The target was a DUF3791 domain-containing protein from Bacteroidales.

Target sequence: MSKETLNIIEYTIALVNEFAKRYGLSEEDSFQYIDKYNGMELINQCYEIMHTLSFSDSVEGMASYCRRNGGAL

Starting nanobody (numbered sequentially, not by an antibody scheme): QVQLVESGGGLVQAGGSLRLSCAASGSINDNNSLGWYRQAPGKERELVAAIIIPDFTFYADSVKGRFTISRDNAKNTVYLQMNSLKPEDTAVYYCNFQDGKRKKSGSRLEDYWGKGTPVTVSS

A model of the two together, with the target as the first chain:
Amino acid sequence: MSKETLNIIEYTIALVNEFAKRYGLSEEDSFQYIDKYNGMELINQCYEIMHTLSFSDSVEGMASYCRRNGGAL
Amino acid sequence: QVQLVESGGGLVQAGGSLRLSCAASGSINDNNSLGWYRQAPGKERELVAAIIIPDFTFYADSVKGRFTISRDNAKNTVYLQMNSLKPEDTAVYYCNFQDGKRKKSGSRLEDYWGKGTPVTVSS
């Protein structure tokens, strides 16, 4: 597993946890929600710039993306 | 290959406005992250504003409410409208395109920068 792949995984875990805190979800429910509304693809496409932002900004962006894809949060 | 050409920089008095343009001369798509960075003398280059995807826009705290980034896909151009300019905004401004979905895990080959356009804000 490449170093970059490990970094993306670590970032993804942290973002899912911060999203859970923001929206009052369990970590499991946060992951399932983000995955359901294609949020893992956002991370895959945009990791380079997303990981340089605060988690507050990244969570806001993820929520916006998920809403565009049909999510209620 | 994508080439980026910035324009619109110059000298302006504090409180004034400038509009920077960045024209791309190659194929870009909606999956590109588009951004403006700036570098003042003796400082590190910093991200000023970005359109990461259409519904995900970022602004540095120092420019929120004063700067607006926008994109015209028909013209392959990204803009930075800079209002209420301050001497602290003095820097060379760089346009950046990052290729989105086609950049696989472990690849950074599609990161493009312009030559920069200087902006000086006098008091």

All structures and outcomes below are a structural model's predictions and remain unverified by experiment.

## Variant 1

P54Q+D55T+F58R, in CDR2, was predicted to destabilize the complex relative to the starting design. Binder Asp55 had formed a salt bridge with target Arg68, which Pro54 only grazed, and binder Phe58 had rested against target Leu53 and Asp57. The variant could not be placed reliably, perhaps because it gave up both a charge pair and an aromatic contact.

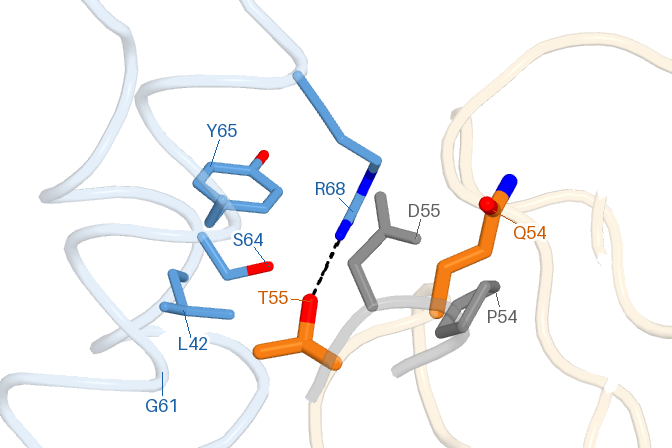
D55T and P54Q (old side chains gray, new orange) are shown with target Leu42, Gly61, Ser64, Tyr65 and Arg68 (blue). Each close-up shows one of several predicted models, with close polar atoms joined by dashes; the text goes by what most predictions agree on, which may be fewer bonds.

## Variant 2

S33T+I52A+I53L came out ahead in the prediction and became the best design so far. In CDR1, Thr33 pressed against target Ile49, which serine had only brushed. In CDR2, Ala52 gave up most of isoleucine's contact with target Cys46 and Ile49, while binder Leu53 kept target Leu42 and Tyr65 and added Gln45. The nanobody moved, bringing its Ala50 against target Ile49. A smaller residue 52 may have allowed this reseating, but no mutation was tested alone.

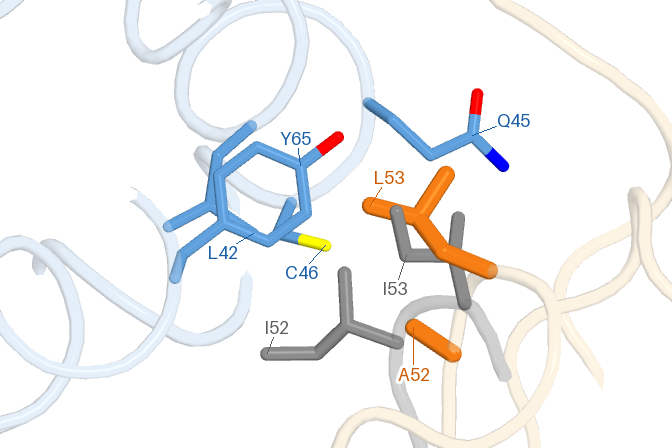
I53L and I52A are shown with target Leu42, Gln45, Cys46 and Tyr65, the old binder superposed on the new pose.

## Variant 3

T33I+L53P+L109V was much less likely to bind, by the model. No dependable pose remained. Binder Thr33 and Leu53 had made the contacts just gained, whereas Leu109 in CDR3 was peripheral. Proline restricts the backbone and lacks leucine's reach, so it plausibly suited the patch at target Leu42 and Tyr65 poorly.

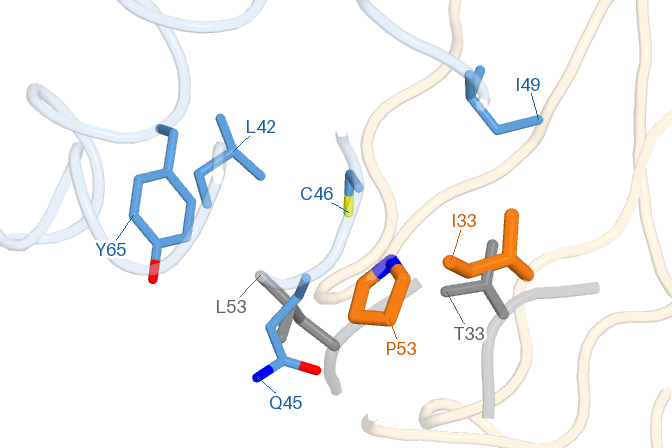
L53P and T33I are shown with target Leu42, Gln45, Cys46, Ile49 and Tyr65.

## Variant 4

A50L+D55N+F56P, all in CDR2, fell far behind in the prediction. Binder Ala50 had touched target Ile49, Asp55 had lain near Arg68, and Phe56 had covered Leu42, Gly61, Ser64, Tyr65 and Arg68. The model found no convincing arrangement; crowding by Leu50 or loop distortion by Pro56 could have been responsible.

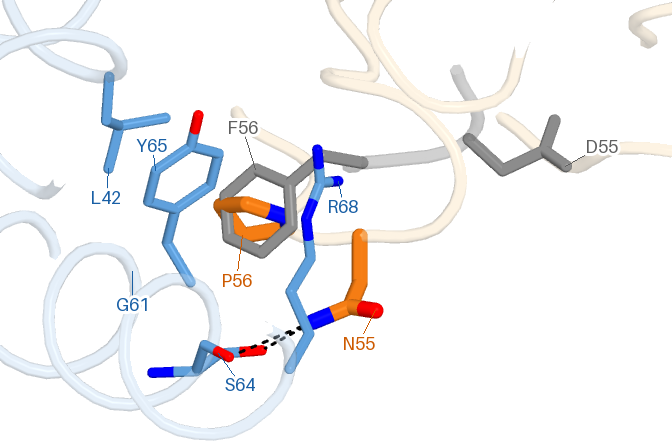
F56P and D55N are shown with target Leu42, Gly61, Ser64, Tyr65 and Arg68.

## Variant 5

P54L+F56V was predicted to stabilize the complex greatly and was carried forward. Where proline had merely skimmed target Arg68, binder Leu54 lay against Tyr65 and Arg68 and made a backbone hydrogen bond to the latter. The smaller Val56 retained target Gly61, Tyr65 and Arg68, and binder Arg102 gained a hydrogen bond to target Asn44. Together, the mutations probably fitted CDR2 better to the tyrosine ring and the arginine's aliphatic stem.

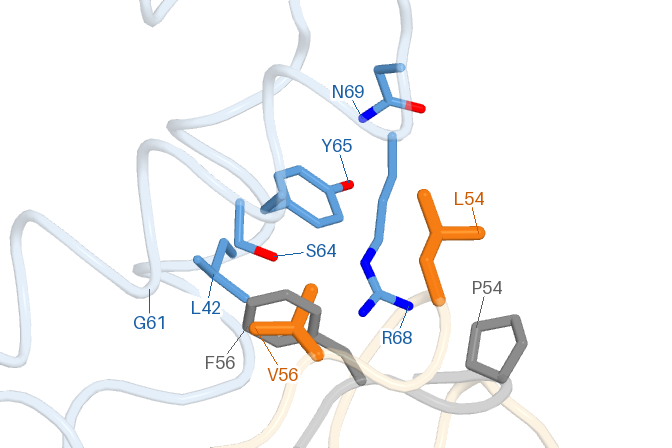
F56V and P54L are shown with target Leu42, Gly61, Ser64, Tyr65, Arg68 and Asn69.

## Variant 6

With N31D+D55G+F58Y, a much weaker binder was expected. In CDR1, Asp31 lost a marginal contact with target Gln45. Binder Gly55 kept the backbone hydrogen bond to target Arg68, and Tyr58 retained phenylalanine's partners, Ile49, Met50, Leu53 and Gly61. These local contacts explained little, although binder Arg102 and Arg108 each lost a hydrogen bond to target Asn44.

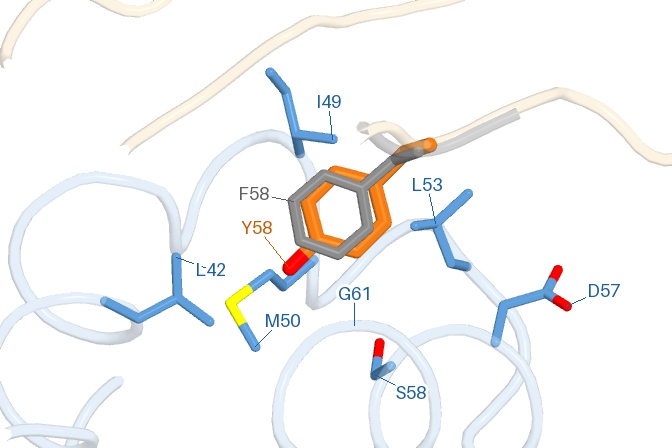
F58Y is shown with target Leu42, Ile49, Met50, Leu53, Asp57, Ser58 and Gly61.

## Variant 7

V56F+S105E+S107N came out far behind in the prediction. Binder Phe56 added target Ser64, but neighboring Leu54 and Asp55 lost contacts with target Arg68, suggesting crowding. In CDR3, Glu105 lost serine's backbone hydrogen bonds to target Ser2 and Thr5, possibly repelled by the target's nearby glutamates. Binder Asn107 gained contact with target Glu4 and a hydrogen bond to Thr5.

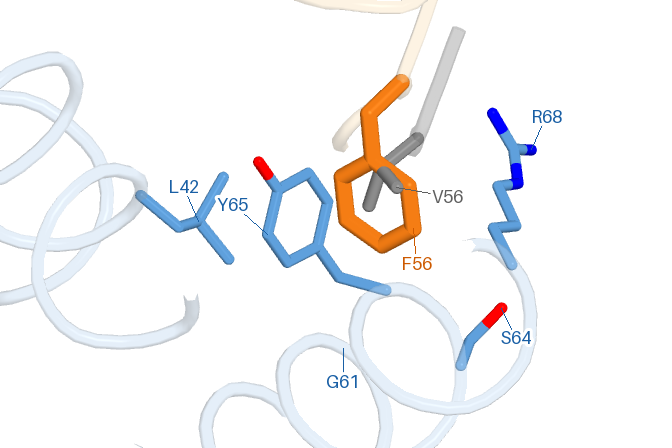
V56F is shown with target Leu42, Gly61, Ser64, Tyr65 and Arg68.

## Variant 8

The model predicted that R102I+S105D+S107N would strongly destabilize the complex. Binder Arg102 had hydrogen-bonded to target Asn44 and formed a salt bridge with Glu48, neither of which an isoleucine side chain can do. None of the new residues held a lasting contact, and binder Arg108 also lost its bridge to Glu48. A more negative CDR3 probably suited this acidic surface poorly.

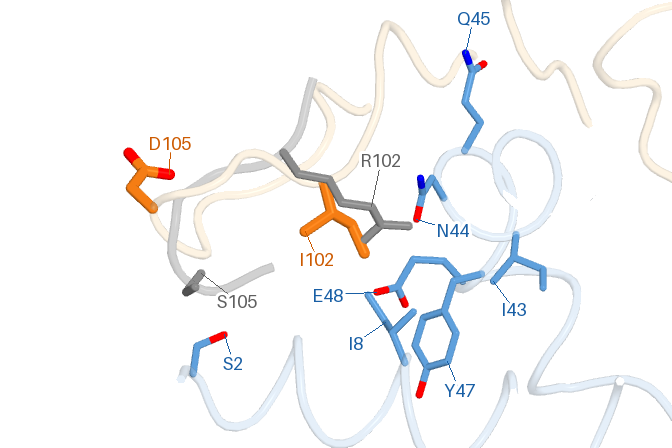
R102I and S105D are shown with target Ser2, Ile8, Ile43, Asn44, Gln45, Tyr47 and Glu48.

## Variant 9

T33I+A50V+R108N was expected to be a far weaker binder. Binder Ile33 met target Cys46 more closely, and Val50 kept Ile49. Binder Asn108, however, lost arginine's salt bridge to target Glu48 and its hydrogen bonds to the backbone of Asn44 and Gln45. Asparagine, short and neutral, was presumably unable to replace them.

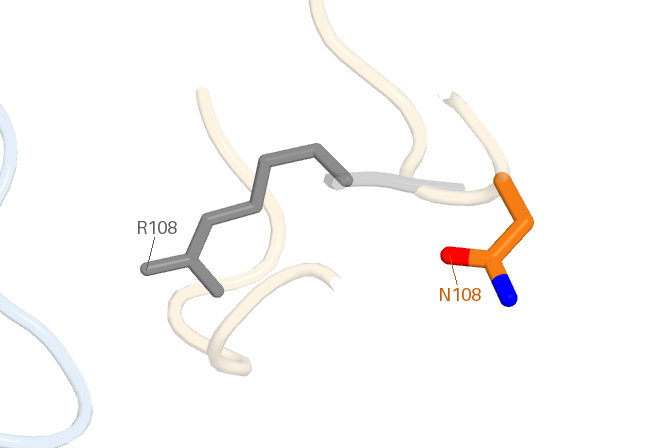
R108N is shown with the old binder superposed on the new pose and no target residue near enough to draw.

## Variant 10

By the model, L54I+R102L was much less likely to bind. Binder Ile54 stayed against target Tyr65 and Arg68 but lacked leucine's backbone hydrogen bond. Binder Leu102 disengaged from target Asn44 and Glu48, and Ser105 and Arg108 also lost hydrogen bonds, suggesting that Arg102 helped hold CDR3 in place.

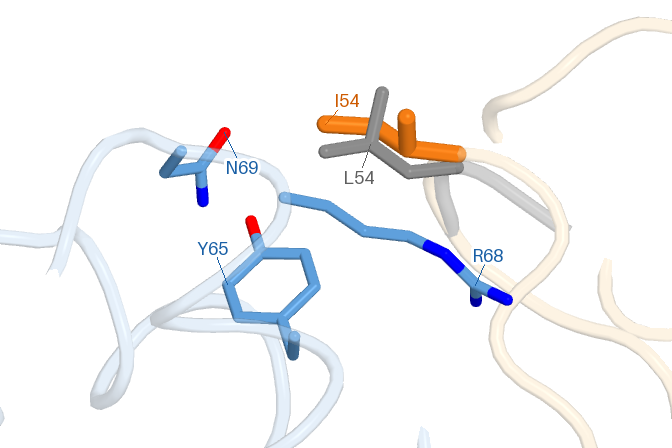
L54I is shown with target Tyr65, Arg68 and Asn69.

## Variant 11

Y59I+R108K left predicted stability essentially unchanged and was not adopted. Binder residue 59 remained at the rim near target Asp57. Binder Lys108 traded arginine's contacts with target Asn44, Gln45 and Glu48 for one with Glu4, while framework Lys64 gained a salt bridge to target Glu60. That gain, or the retained positive charge, may have compensated.

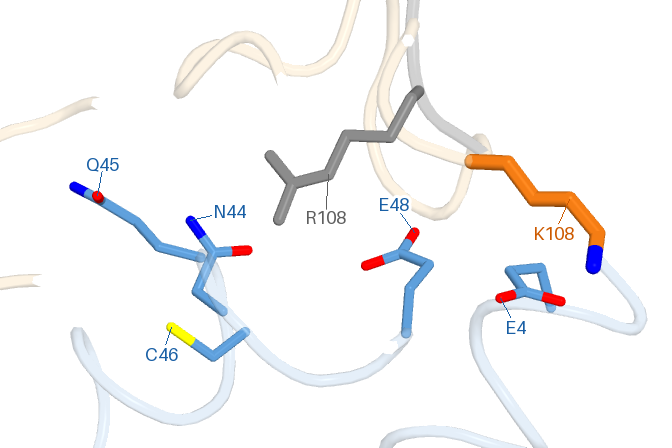
R108K is shown with target Glu4, Asn44, Gln45, Cys46 and Glu48.

## Variant 12

D55M+G100I was predicted to destabilize the complex severely. Binder Asp55 had made a backbone hydrogen bond to target Arg68, and Gly100 in CDR3 had sat close to Gln45. No trustworthy pose emerged, leaving the cause uncertain, though isoleucine may not have fitted the space or backbone shape that glycine allowed.

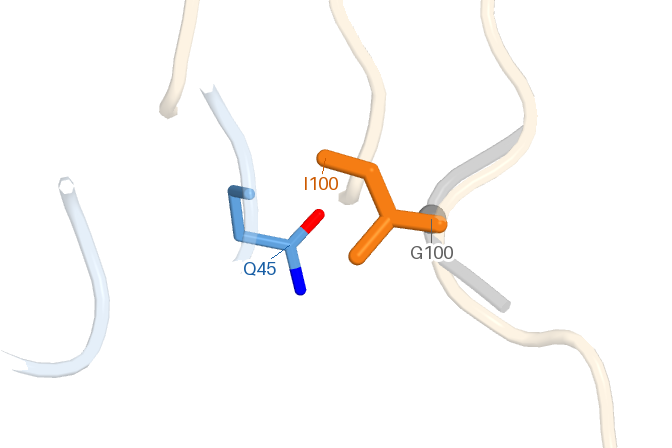
G100I is shown with target Gln45, the variant superposed on the earlier design's pose.

## Variant 13

V56F+R102A+G106E finished far behind in the prediction. Binder Val56 had fitted against target Gly61, Tyr65 and Arg68, Arg102 had paired with Glu48, and Gly106 had lain near Glu4 and Glu48. The variant could not be docked with confidence. Removing a positive charge and adding a negative one near these glutamates probably contributed.

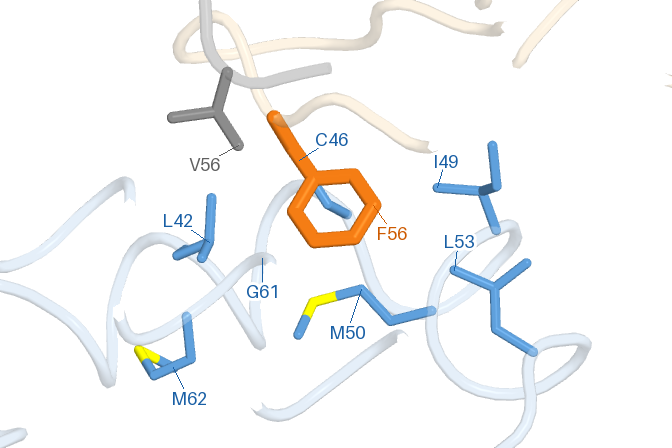
V56F is shown with target Leu42, Cys46, Ile49, Met50, Leu53, Gly61 and Met62.

## Variant 14

A far weaker binder was expected from L53I+R102Y+R108L. Binder Ile53 lost leucine's contacts with target Glu41 and Leu42, and Leu108 came away from the target. Binder Tyr102 lay against target Ile8, Asn44 and Tyr47 and hydrogen-bonded to Glu48, but the variant had given up both salt bridges to that glutamate, which neutral contacts apparently did not replace.

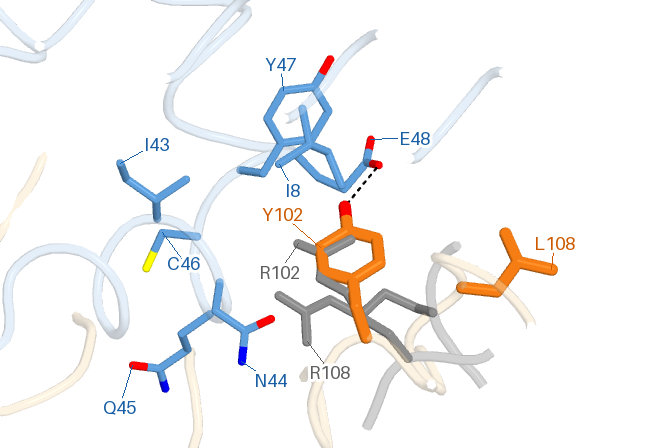
R102Y and R108L are shown with target Ile8, Ile43, Asn44, Gln45, Cys46, Tyr47 and Glu48.

## Variant 15

N29I+D99N+S107N was more likely to bind, by the model, and became the best design so far. Binder Asn107 settled against target Glu4, which serine had only grazed. Binder residues 29 (CDR1) and 99 (CDR3) made no persistent contact before or after. Removing Asp99's charge may have helped, but the contacts did not settle which mutation mattered; S107N had also appeared in variants 7 and 8, which lost.

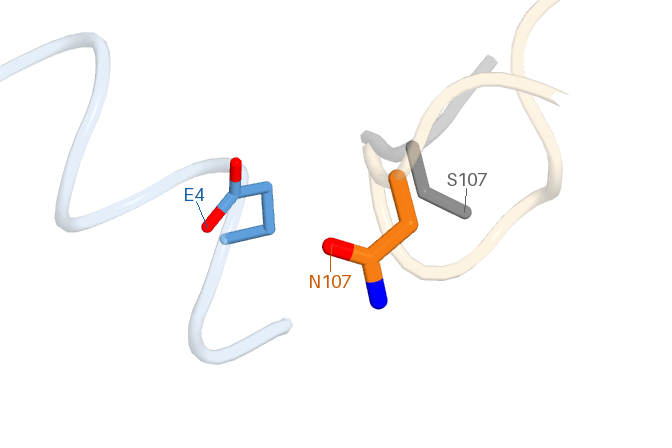
S107N is shown with target Glu4.

## Variant 16

R102I+S105D+N107S came out far behind in the prediction. Binder Ile102 touched target Ile8 and Asn44, but neither it nor Arg108 formed a salt bridge with Glu48. Binder Asp105 and Ser107 let go of target Ser2 and Glu4, respectively. The resemblance to variant 8 pointed to the shared R102I+S105D pair.

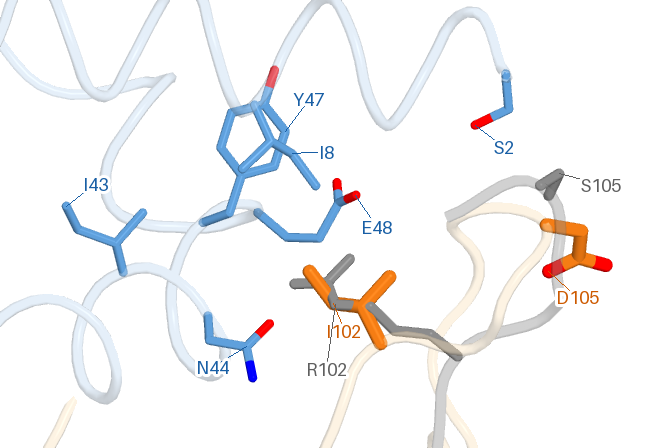
R102I and S105D are shown with target Ser2, Ile8, Ile43, Asn44, Tyr47 and Glu48.

## Final design and target preferences

The best design overall was variant 15, carrying N29I+S33T+I52A+I53L+P54L+F56V+D99N+S107N. It was expected to be a much stronger binder than the starting nanobody, with a confidently modelled interface.

Final sequence: QVQLVESGGGLVQAGGSLRLSCAASGSIIDNNTLGWYRQAPGKERELVAAIALLDVTFYADSVKGRFTISRDNAKNTVYLQMNSLKPEDTAVYYCNFQNGKRKKSGNRLEDYWGKGTPVTVSS

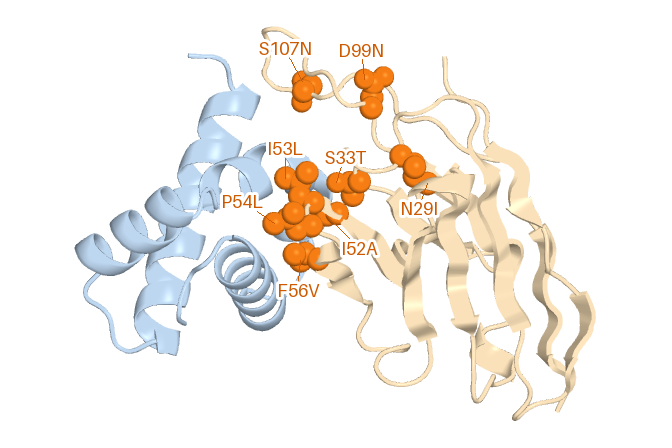
The final complex is shown with the target pale blue, the binder pale orange and side chains differing from the start as orange spheres.

Because mutations always came in groups, preferences at single positions were inferred. In CDR2, the predictions favored hydrophobic side chains of suitable shape: binder Leu53 against target Leu42 and Tyr65, Leu54 and a compact Val56 against Tyr65 and Arg68, and Phe58 against target Ile49, Met50, Leu53 and Gly61. They also favored keeping alanine at binder positions 50 and 52, and Asp55 beside target Arg68.

In CDR3, the predictions favored positive charge and hydrogen bonding, with binder Arg102 and Arg108 engaging target Glu48 and the backbone around Asn44, Ser105 bonding to Ser2, and Asn107 resting against Glu4. Lysine appeared tolerable at 108.

The changes to avoid, each found only in variants predicted to bind more weakly, were neutral residues at binder position 102 or 108, acidic residues at 105 or 106, bulk at 50 or 100, proline at 53 or 56, and any replacement tried for Asp55.